# Design review: a minibinder against Pontibacter acyl carrier protein

The target was acyl carrier protein from Pontibacter, a member of the family that carries growing acyl chains during fatty acid synthesis.

Target sequence: MADPRTTLYKEVINLVSRLKAIAPHKLSGPKGLWENGMDIVDVVDIILAVEKKFDVVIPDEVPVYSIDDLVNYLQLRRAS

The site was a largely helical surface with an adjoining loop, where hydrophobic side chains lay among charged ones. The binder was a helical protein of 73 residues.

Starting binder sequence: SRREQQLRRALEALRAANSPAGQQRALEWAAAAGGEDPRAVVARRREKMQRLMEVLEVQIAEEVERQARGEPQ

Structure prediction before any mutation:
């Protein structure tokens, strides 16, 4: 059975890739969102798209620097 | 300071994104994406950006105060 975190990670990467026209392999590497050339506006757009797709609210105080930050939060919401 | 400049650039980016032109571009993008009502998407975007702009304004004011006291960053 596929690891739930890996499945979620791929879903988030695909969402961001479509949203910002960034190749998925660039997002799966060690670089965060900012190192991939995104600014605060891009990050807000990504957060809102993730909230809609996964039907969650990501509070403003949650730091989002990378795909992993988003996945960590989504896993937290599933476990609670 | 470099921190102040970074904060002001972020604030300027959010202000531009929340301008009438920026909101219109967001509306067109949301409509092309489909699924959710584009107006609802843009409203949530505007509200989140507004809250972040308020946070940045406070952080800029604090940074300016630190510079006035001579504290390093």
């Amino acid at each position: 059975m596929a690891d739930p975190r890996t499945t979620l990670y791929k879903e988030v990467i695909n969402l961001v890739s479509r949203l910002k026209a960034i190749a998925p392999h660039k997002l799966s590497g060690p670089k965060g969102l900012w190192e991939n050339g995104m600014d605060i506006v891009d990050v807000v757009d990504i957060i809102l798209a993730v909230e809609k797709k996964f039907d969650v609210v990501i509070p403003d105080e949650v730091p989002v620097y990378s795909i992993d930050d988003l996945v960590n939060y989504l896993q937290l919401r599933r476990a609670s | 300071s470099r921190r102040e400049q970074q904060l002001r650039r972020a604030l300027e980016a959010l202000r531009a994104a929340n301008s009438p032109a920026g909101q219109q571009r967001a509306l067109e993008w949301a409509a092309a994406a489909g699924g959710e009502d584009p107006r609802a998407v843009v409203a949530r975007r505007r509200e989140k950006m507004q809250r972040l702009m308020e946070v940045l304004e406070v952080q800029i004011a604090e940074e300016v105060e630190r510079q006035a006291r001579g504290e390093p960053q």

On the target, the helices supplied hydrophobic L19, I40, V41, V44, I47 and L48 and charged D45, E51 and K52, while the loop supplied I58, P59 and D60. At the start, binder helix 1 lay against target I40 and V41, helix 2 reached L19 and D45, and helix 3 ran across V44 and L48 to D60. Binder E36, in a loop, formed a salt bridge with target K52.

All structures and outcomes here came from computational assessment of the interface, with nothing measured in the laboratory. Each variant was made from, and compared with, the current lead, meaning the best design up to that point.

## 1. A10Q and M49W

Combining A10Q in helix 1 with M49W in helix 3 gave a large predicted loss. Binder A10 had grazed target I40, and binder M49 had rested on target V41 and V44. The variant could not be placed reliably. Tryptophan may have been too bulky against the valines, although glutamine could have contributed.

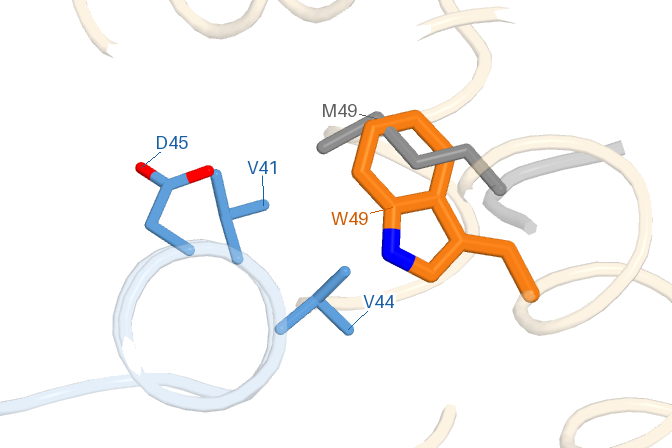
M49W beside target V41, V44 and D45, with the old side chain in gray, the new one in orange and target residues in blue. In every panel, a dashed line is a polar contact in that particular model; some don't hold up in repeat predictions, and the text doesn't count them.

## 2. R51A

The helix 3 replacement R51A made a poorer predicted binder. The arginine had formed a salt bridge with target D60, and no dependable binding arrangement emerged without it. Alanine has neither the charge nor the reach for that pairing, which probably explains the loss.

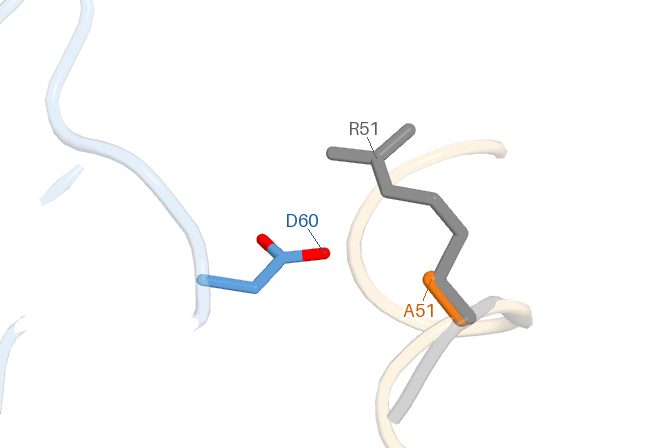
R51A and target D60, with the variant laid onto the earlier design's pose.

## 3. E54G

With E54G in helix 3, the modelled interface improved, and this variant became the current lead. Neither residue made a lasting contact with the target, so the contacts do not explain the gain. Removing a negative charge may have eased longer-range repulsion from this acidic protein.

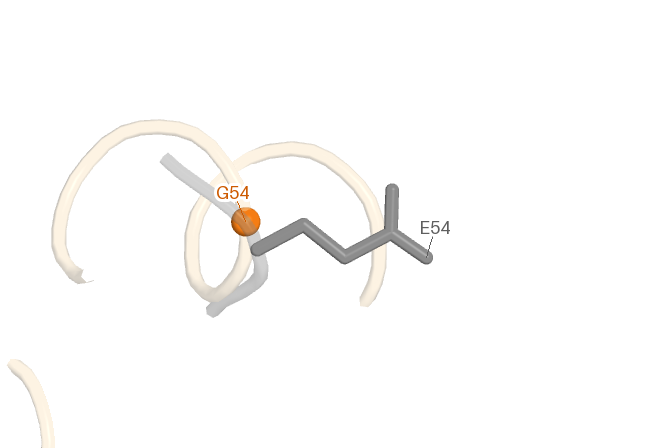
E54G, with no target residue near enough to be drawn.

## 4. A10D and E57R

A10D in helix 1 and E57R in helix 3 together brought a predicted gain, and both were carried forward. Binder position 10, by now resting against target I40, kept that contact, while position 57 had no steady partner before or after. Binder K48 lost its contact with target I47. These contacts offer no clear cause, and neither replacement can be credited alone.

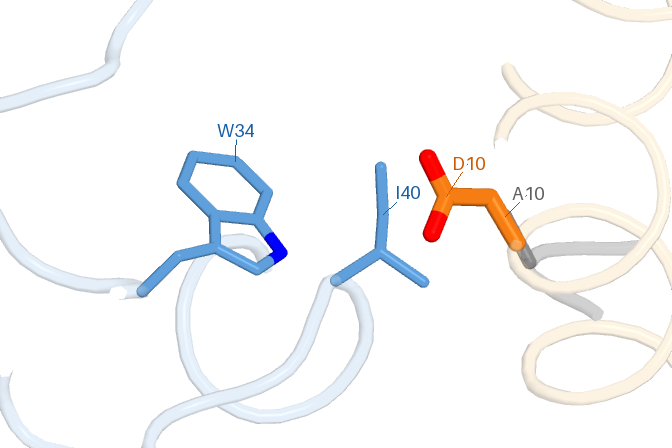
A10D beside target W34 and I40.

## 5. A17L

The modelled interface deteriorated sharply with A17L in helix 1. Alanine had fitted against target V41, whereas the leucine variant had no trustworthy placement. The helix probably approached too closely here to accommodate a large branched side chain.

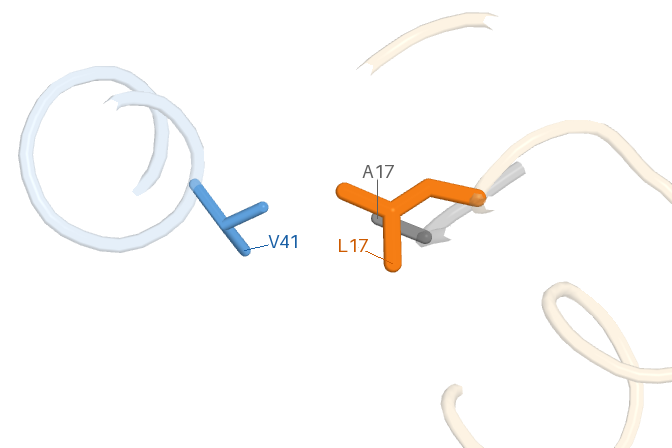
A17L next to target V41.

## 6. D10Y and R44F

Pairing D10Y in helix 1 with R44F in helix 3 produced a much poorer predicted binder. The tyrosine kept the contact with target I40 and added target W34. The phenylalanine settled against target L48, where arginine had only brushed L48 and K52. Elsewhere, binder E36 stopped packing against target K52. The added aromatic contact apparently did not repay what was lost, though the responsible replacement is unknown.

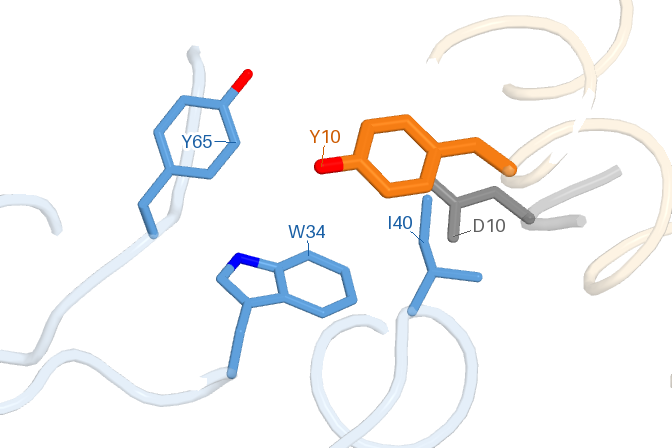
D10Y among target W34, I40 and Y65.

## 7. D10L and R51K

A large predicted loss followed D10L in helix 1 and R51K in helix 3. Binder D10 had lain against target I40, and binder R51 had both touched target D60 and paired with its charge. The variant's position on the target was uncertain. Lysine keeps the charge but lacks arginine's broad hydrogen-bonding group, a possible cause that could not be separated from the leucine's effect.

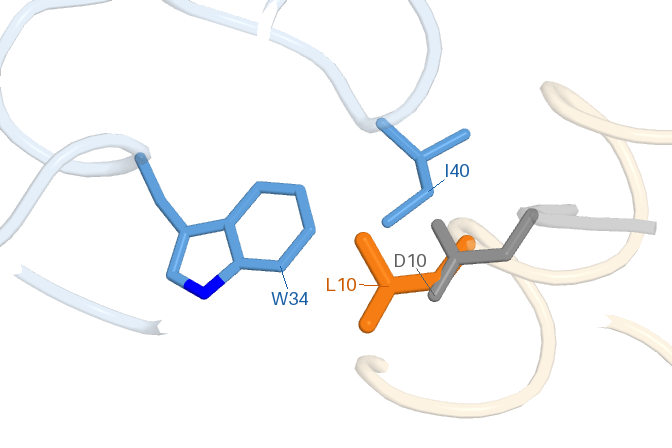
D10L with target W34 and I40.

## 8. K48Y

K48Y in helix 3 caused the modelled interface to deteriorate. Lysine had lain across target V44 and L48 and formed a salt bridge with target D60. Tyrosine preserved the hydrophobic contacts but not the bridge, suggesting that the charged tip mattered.

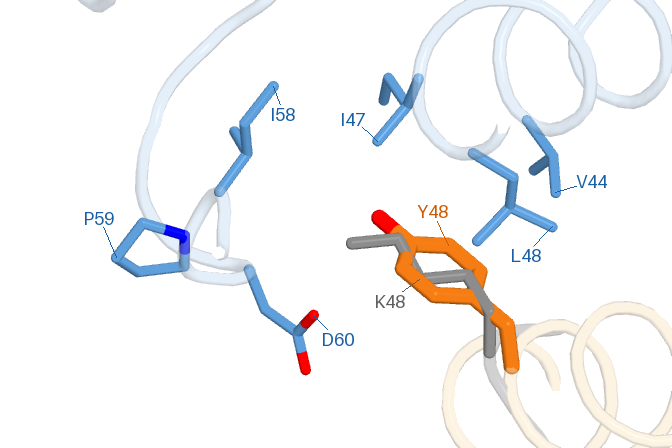
K48Y facing target V44, I47, L48 and loop residues I58 to D60.

## 9. K48H and R51H

The variant carrying K48H and R51H, both in helix 3, was a far poorer predicted binder. The original side chains had been salt-bridged to target D60, and the new complex could not be modelled with confidence. Histidine is shorter and mostly uncharged at neutral pH, so it probably served that aspartate poorly.

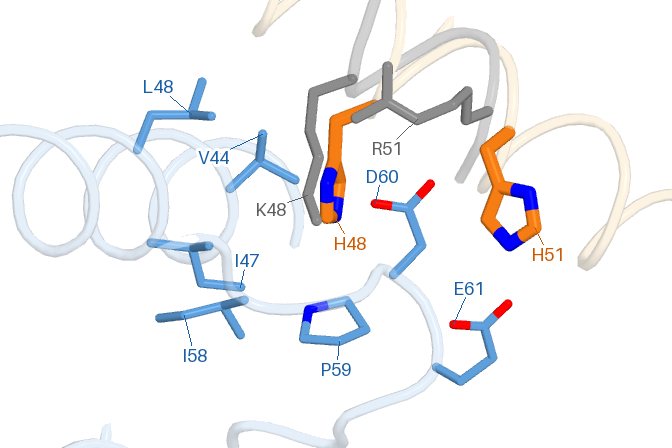
K48H and R51H near target V44, I47, L48 and I58 to E61.

## 10. L14I and K48R

L14I in helix 1 with K48R in helix 3 led to a predicted loss. The isoleucine retained target I40 and also reached V41. The arginine kept the bridge to target D60 and hydrogen-bonded to the backbone of I58, but its packing moved from V44 and L48 to I47 and D60.

Elsewhere, binder R44 gained a salt bridge with target E51, while target K52 gained a hydrogen bond from the backbone of binder G34 and lost its bridge to binder E36. The lost interactions may have outweighed the new ones, but neither replacement was tested alone.

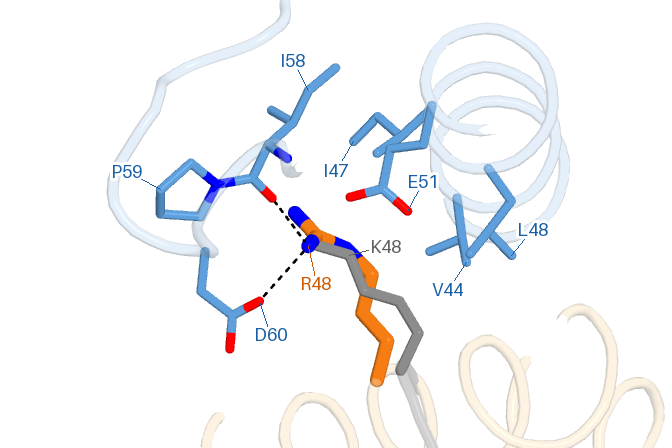
K48R among target V44, I47, L48, E51 and I58 to D60.

## 11. R45D and R51E

With R45D and R51E in helix 3, the modelled interface deteriorated greatly. Binder R45 had bridged to target D45 and leaned on target L48, while binder R51 had paired with target D60. No reliable complex remained, most likely because the replacements set negative charges opposite the target's aspartates.

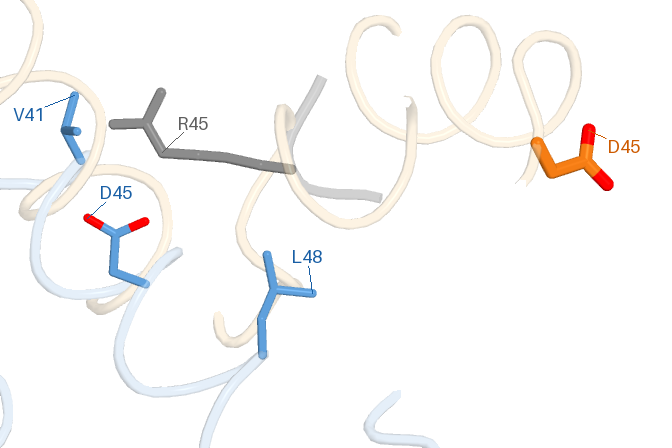
R45D near target V41, D45 and L48, with the variant superimposed on the earlier design's pose.

## 12. K48E

On its own, K48E in helix 3 gave a large predicted loss. Lysine had engaged target V44, L48 and D60, but the glutamate variant found no convincing placement. Repulsion from target D60 would explain why reversing the charge cost more than removing it with tyrosine.

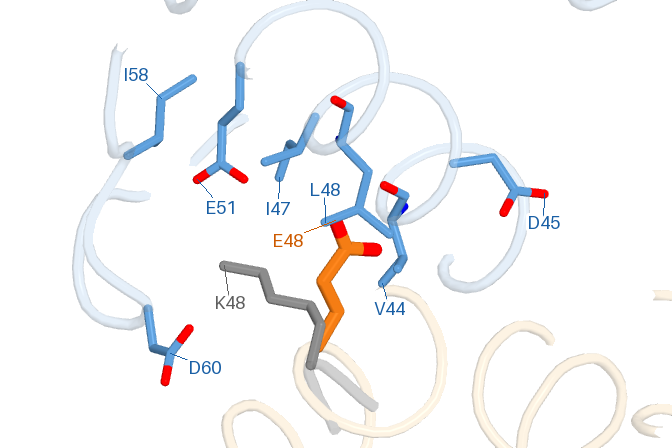
K48E near target V44, D45, L48, E51 and D60, with the variant laid onto the earlier design's pose.

## 13. L14G and K48I

Introducing L14G in helix 1 and K48I in helix 3 yielded a poorer predicted binder. Glycine only skimmed target I40, where leucine had packed. Isoleucine covered target V44, I47 and L48 but could not bridge to D60.

The binder also shifted, losing the contact of its A17 with target V41 and the bridge from its R51 to target D60. Binder D10 gained a hydrogen bond to target W34 but came up against the like-charged target D39. Either replacement could have removed an anchor.

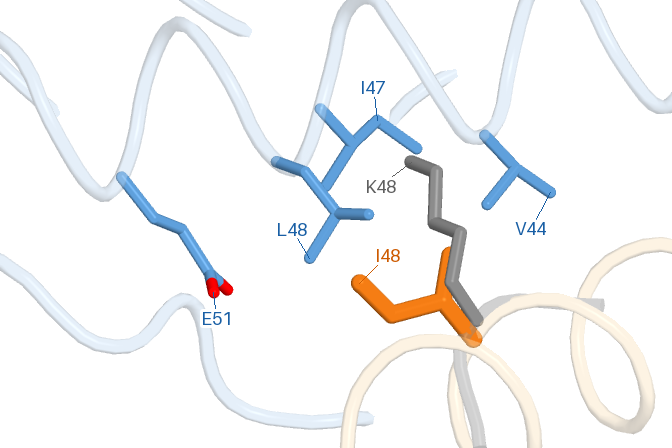
K48I with target V44, I47, L48 and E51, the old binder laid onto the new pose.

## 14. R44W and R51H

The helix 3 pair R44W and R51H resulted in a large predicted loss. Tryptophan pressed against target L48, which arginine had scarcely reached. Histidine still touched target D60, with a hydrogen bond in place of the salt bridge. Binder E36 lost its hold on target K52, and binder K48 left target V44. Both weaker charge pairing and disturbance by the bulky ring were plausible causes.

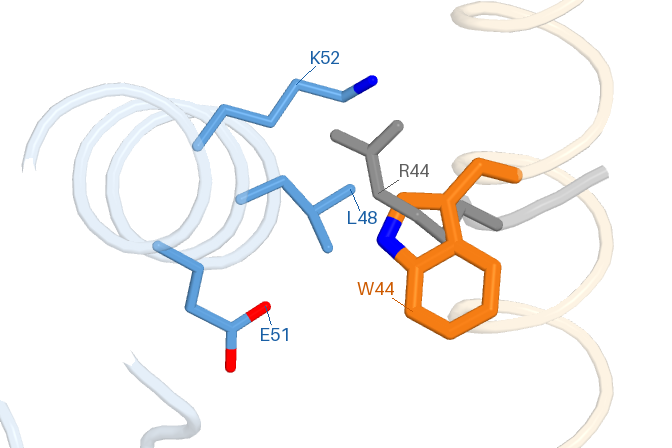
R44W beside target L48, E51 and K52.

## 15. M49I and L52M

M49I and L52M, both in helix 3, made a better predicted binder, which became the current lead. Binder M49 had covered target V41 and V44, whereas isoleucine only grazed V44. Binder position 52 exchanged its contact with target I40 for one with D60. Flexible methionine may have fitted well beside the target loop, but the gain belongs to the pair.

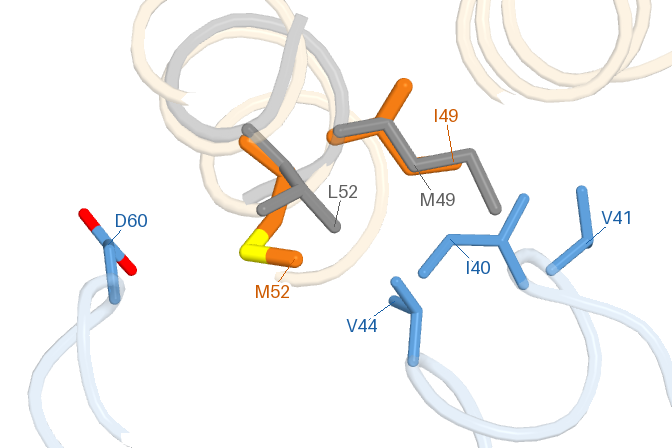
L52M and M49I with target I40, V41, V44 and D60.

## 16. D10L and R51K

Applied to the new lead, D10L and R51K made the modelled interface deteriorate severely. Binder D10 had still contacted target I40, and binder R51 had still bridged to target D60. As in variant 7, no secure placement was found, so the changes at binder positions 49 and 52 had not made this pair tolerable.

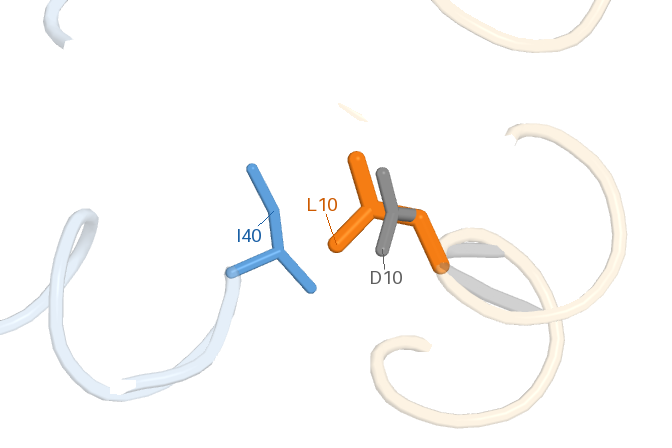
D10L and target I40, with the variant superimposed on the earlier design's pose.

## 17. W29S

W29S in helix 2 left predicted binding about the same and was not carried forward. Tryptophan had rested on target L19, while serine made no persistent contact. That interaction therefore seemed to contribute little.

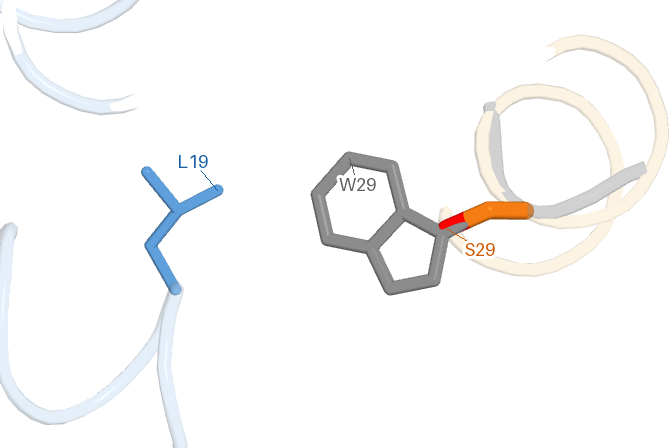
W29S next to target L19.

## The final design and what the predictions favor

Variant 15 was the best overall, carrying A10D, M49I, L52M, E54G and E57R. It was a far better predicted binder than the start, with a confidently modelled interface.

Final binder sequence: SRREQQLRRDLEALRAANSPAGQQRALEWAAAAGGEDPRAVVARRREKIQRMMGVLRVQIAEEVERQARGEPQ

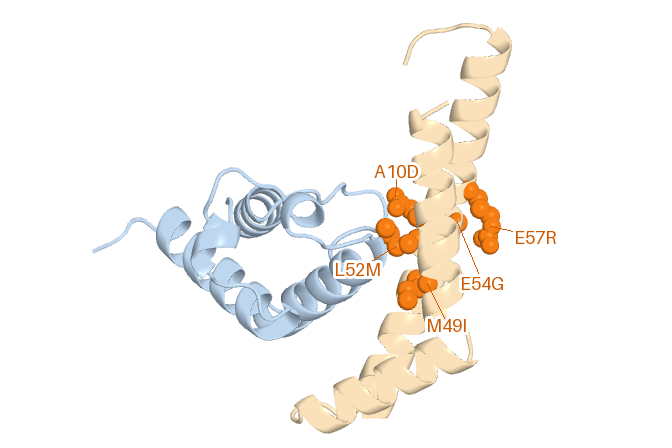
The final complex, with the target in pale blue, the binder in pale orange and side chains that differ from the start as orange spheres.

The predictions favor a binder that covers the target's hydrophobic patch and meets its aspartates with long, positive side chains. The clearest cases were binder R51 and K48, each bridging to target D60. In the final design, that lysine also lay across target V44 and L48 and hydrogen-bonded to the backbone of I58. Binder R45 paired with target D45, and binder E36 with target K52, though neither was tested in isolation.

On helix 1, the predictions favor small alanine at position 17 against target V41. With less direct support, they favor binder D10 and L14 against target I40, and binder I49 together with M52, which joined binder V55 against target D60. Binder W29 appeared dispensable.

They argue against acidic side chains facing target D45 or D60, loss of the positive charge at binder positions 48 or 51, and extra bulk at 17. Aromatic replacements at binder positions 10, 44 and 49, and even the conservative K48R and R51K, also accompanied predicted losses, though always alongside a second replacement.